# Nanobody mutations against a bacterial DUF4007 domain-containing protein

Target, a DUF4007 domain-containing protein: MKNRQSRLDTMERLGFKQSKAGAHLARTMMLDELTSLLAYVDRLEATRADYEKAIKEDNCLGKPSAKARALTARHLVDLYALDPSVALFRNLLFFWKRDPEGRKLLALLCAYARDPILRLSAPIIQNSSPGQAISTQDMADLIEKTFPGRFSPAMLKSAAQNLNGTWTSSGHLIGKRNKFRSKASPTAGAVAYALLLGYLTGAGGLGLFGTEYASLLDCGRDKAIDLAEEAARRGWITFKRVGDVIELGFRNLTTDTEREWLRELC

Starting nanobody binder, numbered sequentially along the chain: EVQLVESGGGLVQAGGSLRLFCAASGFTVRHSYIAWLRQAPGKRREWVALIDSIEFTAYADSVKDRFTISRDNAKNTVSLQMNSLKPEDTAIYFCARFELGGGFLWGQGTQVTVSS

Backbone model:
Amino acid sequence: MKNRQSRLDTMERLGFKQSKAGAHLARTMMLDELTSLLAYVDRLEATRADYEKAIKEDNCLGKPSAKARALTARHLVDLYALDPSVALFRNLLFFWKRDPEGRKLLALLCAYARDPILRLSAPIIQNSSPGQAISTQDMADLIEKTFPGRFSPAMLKSAAQNLNGTWTSSGHLIGKRNKFRSKASPTAGAVAYALLLGYLTGAGGLGLFGTEYASLLDCGRDKAIDLAEEAARRGWITFKRVGDVIELGFRNLTTDTEREWLRELC
Amino acid sequence: EVQLVESGGGLVQAGGSLRLFCAASGFTVRHSYIAWLRQAPGKRREWVALIDSIEFTAYADSVKDRFTISRDNAKNTVSLQMNSLKPEDTAIYFCARFELGGGFLWGQGTQVTVSS
């Protein structure tokens, strides 16, 4: 109990969300809105209040009403925190700017860490072979079985469509009306971010490649290591191999305070 | 070699309890997304319970409030405590982990039989 609660508190401070209703009950991971928002608010020091002002007051996302703007801001905060003091969002920004081809996976990884409904759906995707059809009904059934009687059939259908929409935006699914398992396209930044998420939960060494975050990259270990080495060549992470031992470092992506929190969990 | 081995299955009377274990080798359960699934005779494999690396847990409605998934990091195991067992819980129980590159790593399963 003591160590579990302390770890959960630390994970929440880093930006992970363990439980609570996720944004996918009402929205996708909103990749287009995130892209527009980060293009509009192009400042490293921007606070959550700055992002909220851009959405609500400047209407940078072009929503038709004040209520729509407020809901949009709330969901984007739920998905991404929009707070650079939070490690998950600060590093999303870091890689977003430096690895534009990885943005689909970067957004997915951050949303996945923060949305329990999205996490709940991952087994459906991961237990499917490329080309296999993915049914909206399977997603809806999973939600209903997990939260029986909580949602109307229309709400279940909408949530399932949002989940499939997110997995399509990330590249794990392809199609419009009918969805099929595809393979995501990992990049050096997406790999580095996935490894960082594992590190923040306490993984190290080769164990960083065996986490649930690494599994979302849709590539084998050799490919993931190659991309991690590329990320290291770009100076984003440190990567050292001595014989069969791999060491990765994330000092450039974490603060002294965050590393102190992680040490206290040991 | 990465492996999952289930144990703890057996025959139990309705209303009884049983605790299943999933022992991992070659990886650490603390940082893994682990699920329990079950397959009754003539039926499809169905999801039962899951636990992720930040301690999010979820249960199928049919087992909610009766089953508890937990993790023992020191022993590198995941367990499923099953209380108030019903004949409908009779199945082969599997644990599974997300495989790097997609899919699941499966154990071989352990039989649970609940008599009326």

All structures and outcomes are computational predictions, and none has been confirmed by experiment.

## Candidate 1: p.Glu55Asp

The mutation shortens binder Glu55 in CDR2, which forms a salt bridge with target Arg4, lies against Leu8 and shares a backbone hydrogen bond with Gln18. The predicted binding outlook is strongly negative, and the starting design is kept. The candidate cannot be placed confidently on the target. Because the charge is conserved, reduced reach is a possible cause.

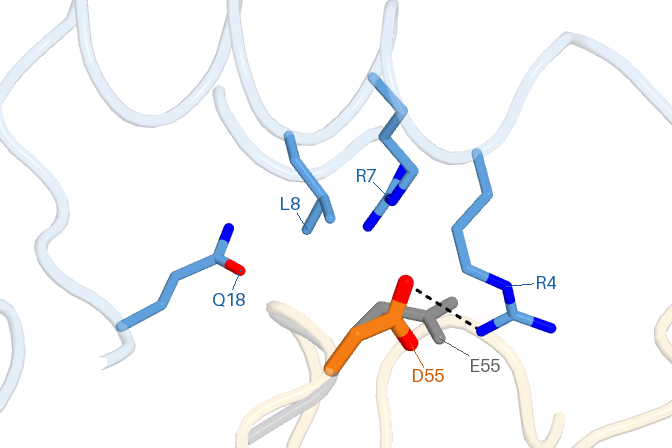
Close-up of p.Glu55Asp, with the old side chain gray, the new one orange and target Arg4, Arg7, Leu8 and Gln18 blue. In every panel, a dashed line is a polar contact in that particular model; the text goes by what most predictions agree on, which may be fewer bonds.

## Candidate 2: p.Ser53Lys, p.Phe98Val and p.Leu100Ser

Binder Ser53 in CDR2 hydrogen-bonds with target Arg7, Glu212 and Tyr213. In CDR3, Phe98 rests on target Ala122, Pro123, Gln126, Glu212 and Ser215, and Leu100 on target Phe209, Ala214, Gly220 and Arg221.

The computed binding call is a large loss, so the mutations are dropped. No reliable binding mode emerges. Lysine may crowd a site suited to serine, while valine and serine remove nonpolar surface, but these effects cannot be separated.

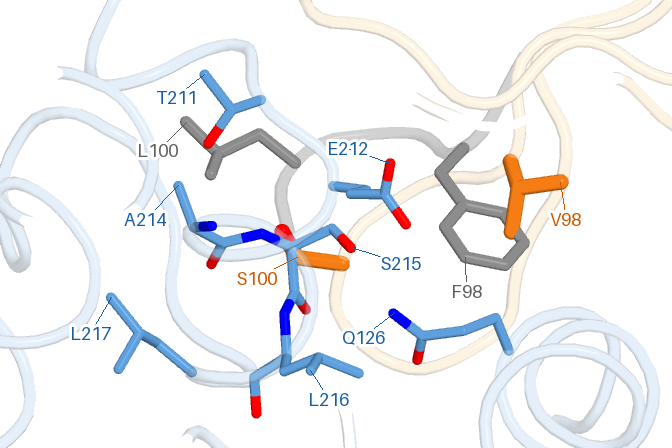
Mutations p.Phe98Val and p.Leu100Ser, overlaid on the earlier pose, with target residues including Gln126, Glu212, Ala214 and Ser215.

## Candidate 3: p.Tyr33His, p.Ile54Glu and p.Phe56Ser

Binder Tyr33 in CDR1 hydrogen-bonds to the backbone of target Arg119 and touches Pro123 and Glu212. In CDR2, Ile54 contacts target Met11, Phe16 and Arg119, while binder Phe56 covers target Pro116.

Judged against the best design so far, the combination confers greatly diminished predicted binding and is discarded. Its position on the target is uncertain. Placing a carboxylate among nonpolar residues and giving up aromatic surface could both contribute.

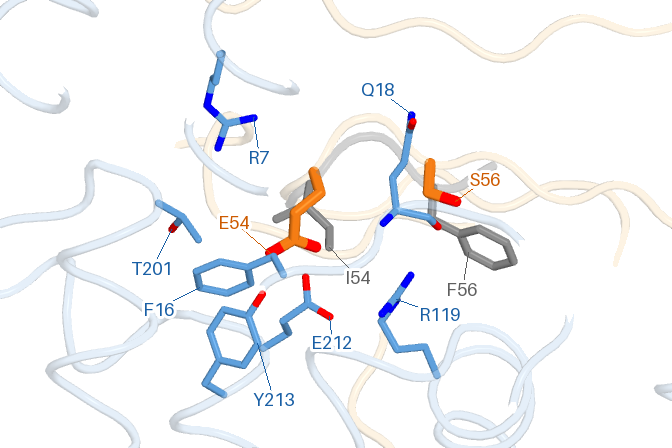
Mutations p.Ile54Glu and p.Phe56Ser, overlaid on the earlier pose, with target residues including Phe16, Gln18 and Arg119.

## Candidate 4: p.Gly103Met

A side chain is added at binder Gly103 in CDR3, whose backbone hydrogen-bonds to that of target Gln126. Bearing p.Gly103Met, the binder is expected to bind less strongly, and glycine stays. No dependable contacts can be assigned, although such a close approach of backbones may leave little room for methionine.

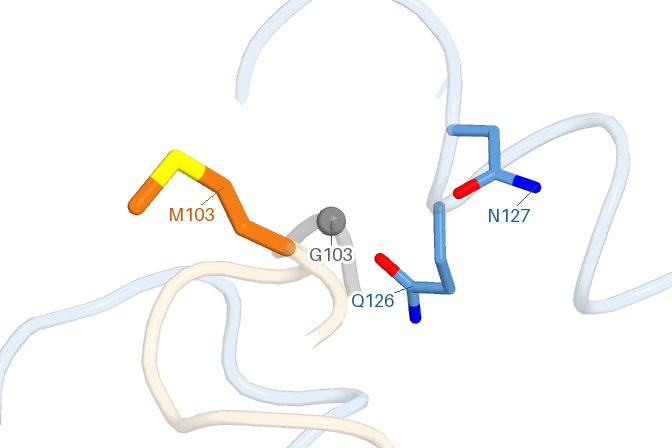
Mutation p.Gly103Met beside target Gln126 and Asn127.

## Candidate 5: p.Gly103Pro

Proline replaces the same glycine, the backbone partner of target Gln126. Following p.Gly103Pro, the modelled complex shows impaired binding, and the starting design remains. The pose is again uncertain. Proline lacks an amide hydrogen and restricts backbone angles, either of which could disturb the pairing.

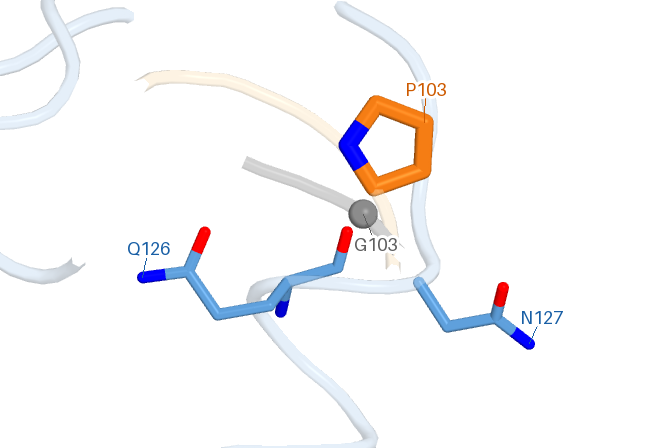
Mutation p.Gly103Pro beside target Gln126 and Asn127.

## Candidate 6: p.His31Phe

Binder His31 in CDR1 lies on target Gly202 and Ala203 and hydrogen-bonds to the Gly202 backbone. The predicted binding outlook for p.His31Phe is strongly positive, and the mutation is carried forward.

Phe31 gives up the hydrogen bond but extends its packing to target Thr201. Elsewhere, binder Phe98 loses contact with target Glu212. The small residues of this target loop probably offer a flat surface that suits a larger, nonpolar ring.

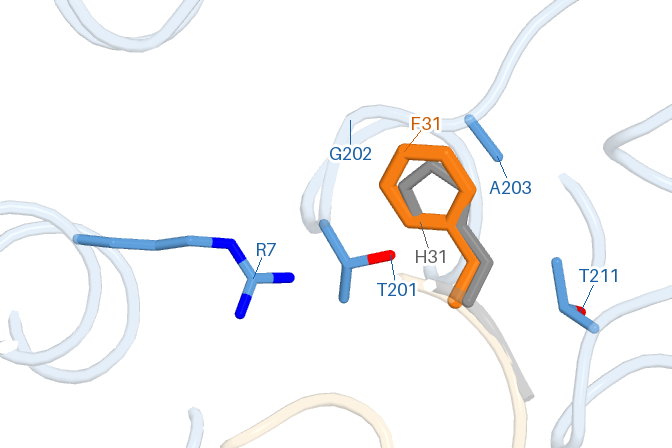
Mutation p.His31Phe with target Arg7, Thr201, Gly202, Ala203 and Thr211.

## Candidate 7: p.Phe31His, p.Glu55Asp and p.Phe104Ser

Binder Phe31 covers target Thr201 through Ala203, and binder Glu55 engages target Arg4, Leu8 and Gln18. Phe104 in CDR3 sits against target Pro123 and Asn127. The computed binding call for replacing all three is a large loss, and none of the changes is kept.

His31 hydrogen-bonds with target Thr201, Gly202, Ala203 and Glu212. Asp55 moves its salt bridge from target Arg4 to Arg7, and binder Ser104 trades packing for a hydrogen bond to target Asn127. The new polar contacts apparently fail to compensate for the lost phenyl rings. The result agrees with the single mutations at positions 31 and 55, leaving the share of Ser104 unknown.

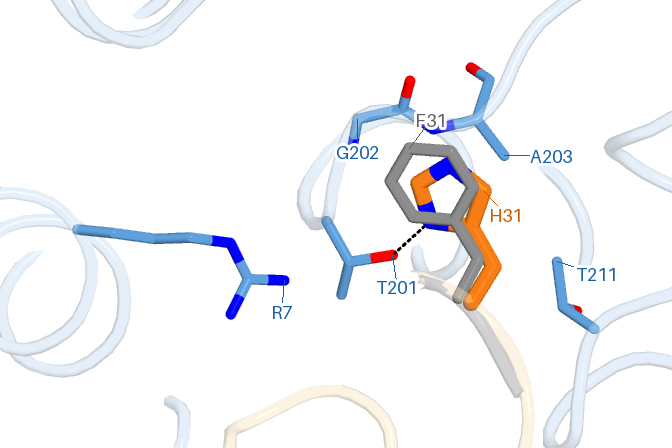
Mutation p.Phe31His with target Arg7, Thr201, Gly202, Ala203 and Thr211.

## Candidate 8: p.Phe98Leu

The ring of binder Phe98 spans target Ala122, Pro123, Gln126 and Ser215. Judged against the best design so far, p.Phe98Leu confers much weaker predicted binding, so the candidate is set aside. Leu98 reaches only target Gln126, suggesting that in this background the smaller side chain leaves the site underfilled.

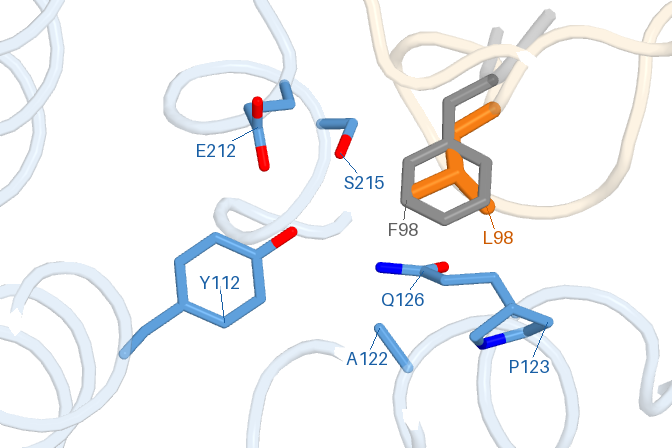
Mutation p.Phe98Leu with target residues including Ala122, Pro123, Gln126 and Ser215.

## Candidate 9: p.Phe31Asp, p.Phe56Leu and p.Leu100Arg

Binder Phe31 lies on target Thr201 through Ala203, binder Phe56 on target Pro116, and binder Leu100 on target Ala214, Gly220 and Arg221. Bearing these mutations, the binder is predicted to bind far less strongly, and they are rejected.

No trustworthy arrangement of the complex is obtained. Charges at two packing positions are a plausible cause, with binder Arg100 possibly repelled by target Arg221, but no mutation is tested alone.

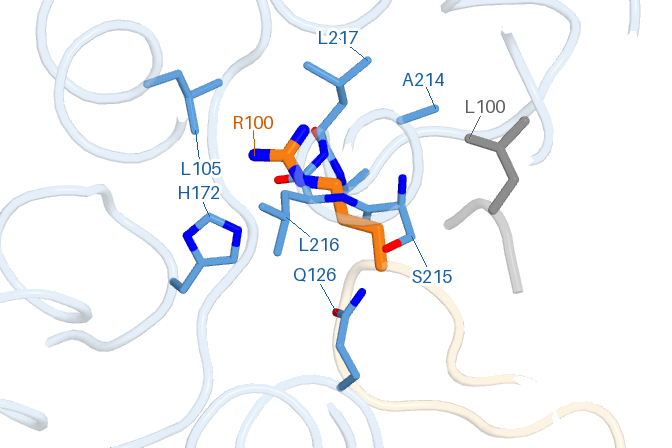
Mutation p.Leu100Arg, overlaid on the earlier pose, with target residues including Gln126 and Ala214 through Asp218.

## Candidate 10: p.Leu100Met

Methionine replaces binder Leu100, which currently contacts target Ala214, Gly220 and Arg221. Following p.Leu100Met, the modelled complex shows improved binding, and the mutation joins p.His31Phe.

Met100 keeps those contacts and also reaches target Phe209, as leucine does in the starting design. Its longer, unbranched chain probably adapts more readily to this site while remaining nonpolar.

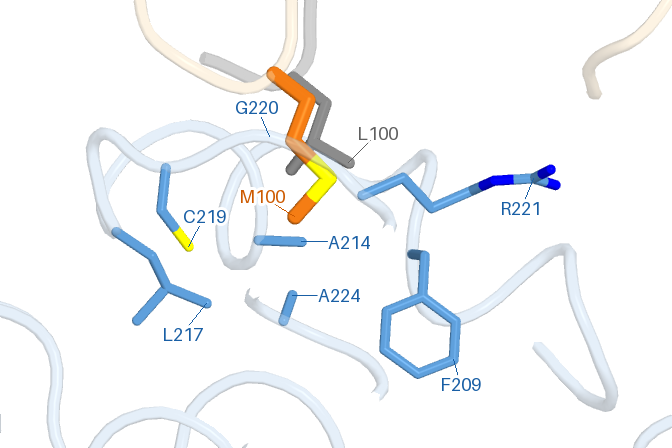
Mutation p.Leu100Met with target residues including Phe209, Ala214, Gly220 and Arg221.

## Candidate 11: p.Gly103Ile

A β-branched residue replaces binder Gly103, still paired with the backbone of target Gln126. The predicted binding outlook is strongly negative, and glycine is retained. The placement is too uncertain to reveal new contacts. As with methionine and proline, added bulk or lost backbone freedom may prevent a close approach.

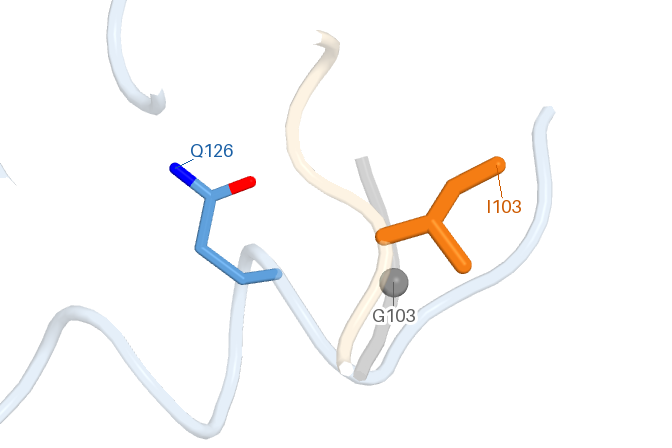
Mutation p.Gly103Ile beside target Gln126.

## Candidate 12: p.Ile54Leu, p.Phe98Leu and p.Phe104Leu

Binder Ile54 now contacts target Phe16, Gln18 and Arg119. Binder Phe98 spans target Ala122, Pro123, Gln126 and Ser215, and binder Phe104 meets target Pro123 and Asn127. The computed binding call for the three leucines is a gain, and all are carried forward.

Leu54 exchanges target Arg119 for Met11 and keeps a backbone hydrogen bond with Gln18. Leu98 retains target Pro123 and Gln126, while binder Leu104 retains only target Asn127. Binder Tyr33 and Arg97 gain hydrogen bonds to the backbones of target Leu120 and Gly210, respectively. Binder Phe31 also reaches target Thr211, whereas framework Trp47 leaves target Leu120.

Since p.Phe98Leu is unfavorable alone, its effect may depend on its companions or on Met100. The interface may settle differently as a whole, and no single mutation can be credited.

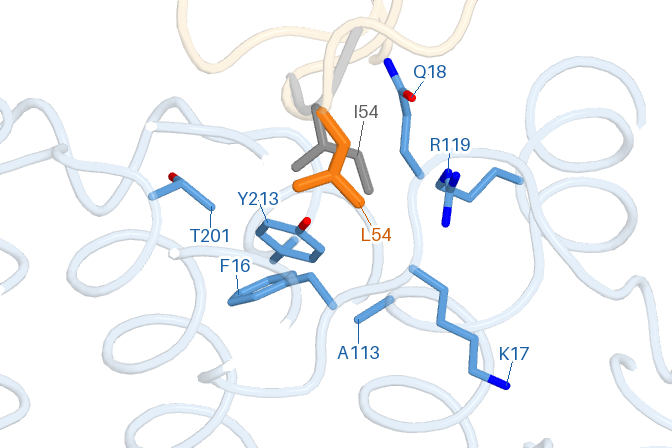
Mutation p.Ile54Leu with target residues including Phe16, Gln18 and Arg119.

## Candidate 13: p.Leu104Arg

Arginine replaces binder Leu104, which rests against target Asn127. Judged against the best design so far, p.Leu104Arg confers diminished predicted binding and is not adopted.

Arg104 still touches target Asn127, so the local contact does not explain the result. The hydrogen bonds from binder Tyr33 to target Leu120 and from binder Arg97 to target Gly210 disappear, which suggests an indirect effect on the fit.

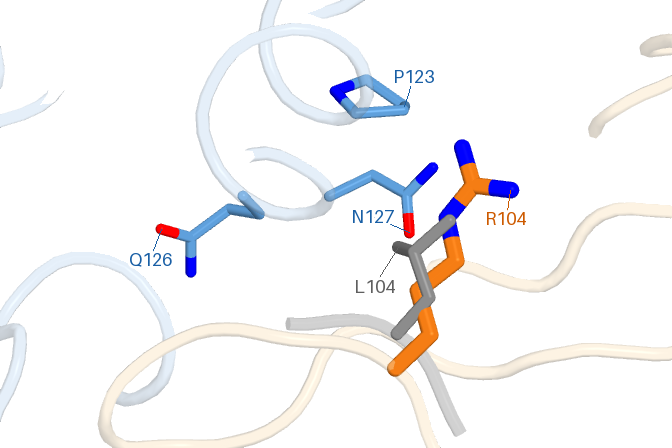
Mutation p.Leu104Arg with target Pro123, Gln126 and Asn127.

## Candidate 14: p.Glu55Thr

Binder Glu55 now forms salt bridges with target Arg4 and Arg7 and a backbone hydrogen bond with Gln18. Bearing p.Glu55Thr, the binder is expected to bind far less strongly, so glutamate stays.

Thr55 touches target Leu8 and adds a hydrogen bond to Gln18, but the salt bridges are gone. Binder Tyr33, Ser53 and Leu54 also lose hydrogen bonds with target Leu120, Arg7 and Gln18, respectively. Together with p.Glu55Asp, this suggests that the site needs both negative charge and length.

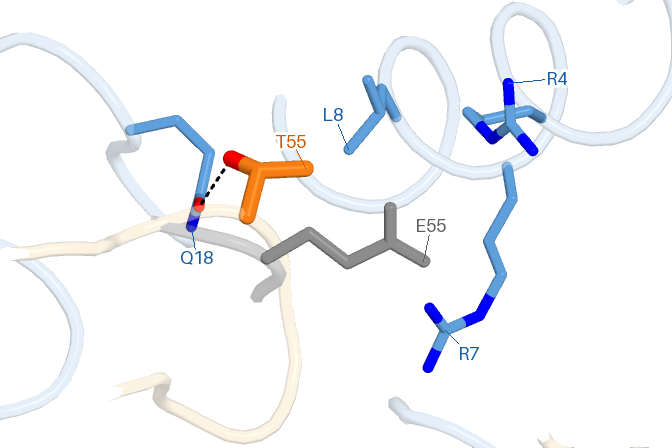
Mutation p.Glu55Thr with target Arg4, Arg7, Leu8 and Gln18.

## Candidate 15: p.Glu55Leu, p.Gly102Ser and p.Gly103Asn

Binder Glu55 pairs with target Arg4 and Arg7. In CDR3, Gly102 only grazes target Gln126, Arg181 and Asp218, while binder Gly103 bonds to the backbone of target Gln126. Following these mutations, the modelled complex shows impaired binding, and they are discarded.

Leu55 keeps contact with target Arg4 and Gln18 but forms no salt bridge. Binder Ser102 and Asn103 make only marginal contact, and the backbone bond to target Gln126 is lost, although binder Leu104 now leans on that residue. The missing polar interactions probably contribute, in unknown proportions.

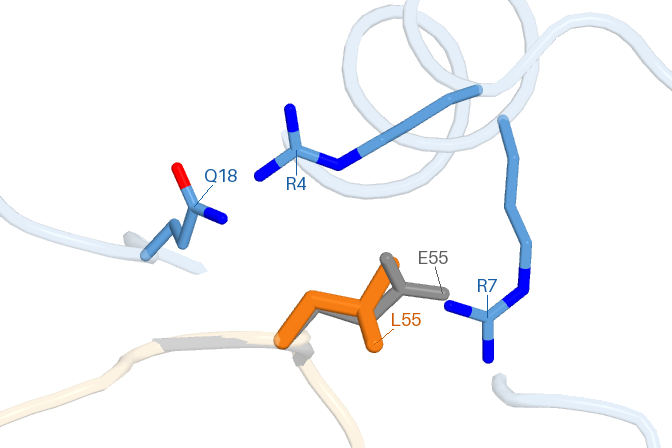
Mutation p.Glu55Leu with target Arg4, Arg7 and Gln18.

## Final design: p.His31Phe, p.Ile54Leu, p.Phe98Leu, p.Leu100Met and p.Phe104Leu

Candidate 12 is the best overall, with a confidently modelled interface and far better predicted binding than the starting design.

Final sequence: EVQLVESGGGLVQAGGSLRLFCAASGFTVRFSYIAWLRQAPGKRREWVALIDSLEFTAYADSVKDRFTISRDNAKNTVSLQMNSLKPEDTAIYFCARLEMGGGLLWGQGTQVTVSS

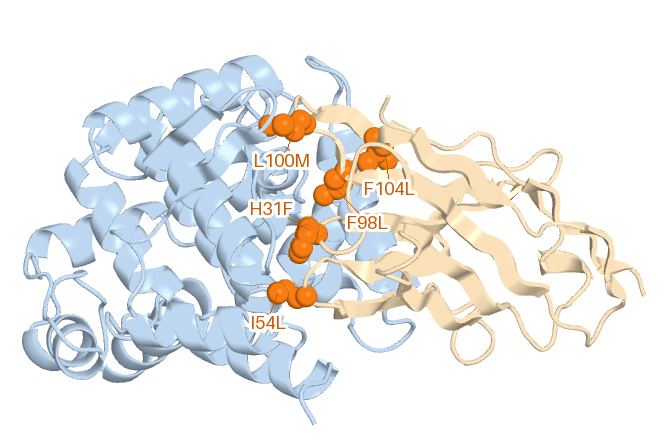
The final complex, with the target pale blue, the binder pale orange and side chains that differ from the start as orange spheres.

Against this target, the predictions favor nonpolar packing combined with well-placed polar anchors. Binder position 31 prefers a phenyl ring over target Thr201 through Ala203, and position 100 a flexible nonpolar chain that reaches target Phe209. Position 55 prefers glutamate opposite target Arg4 and Arg7, and position 103 glycine against the backbone of target Gln126. Leucines at binder positions 54, 98 and 104 are supported only as a set.

Binder Tyr33 and Ser53 supply further hydrogen bonds, Phe56 covers target Pro116, and binder Asp52 forms a salt bridge with target Arg119, although none of these is varied alone. The predictions disfavor shortening or neutralizing binder Glu55, replacing Gly103, placing arginine at 104 and shrinking Phe98 in isolation. With less certainty, since the evidence comes from combined mutations, they also disfavor charged or small polar residues at packing positions 31, 54, 56 and 100.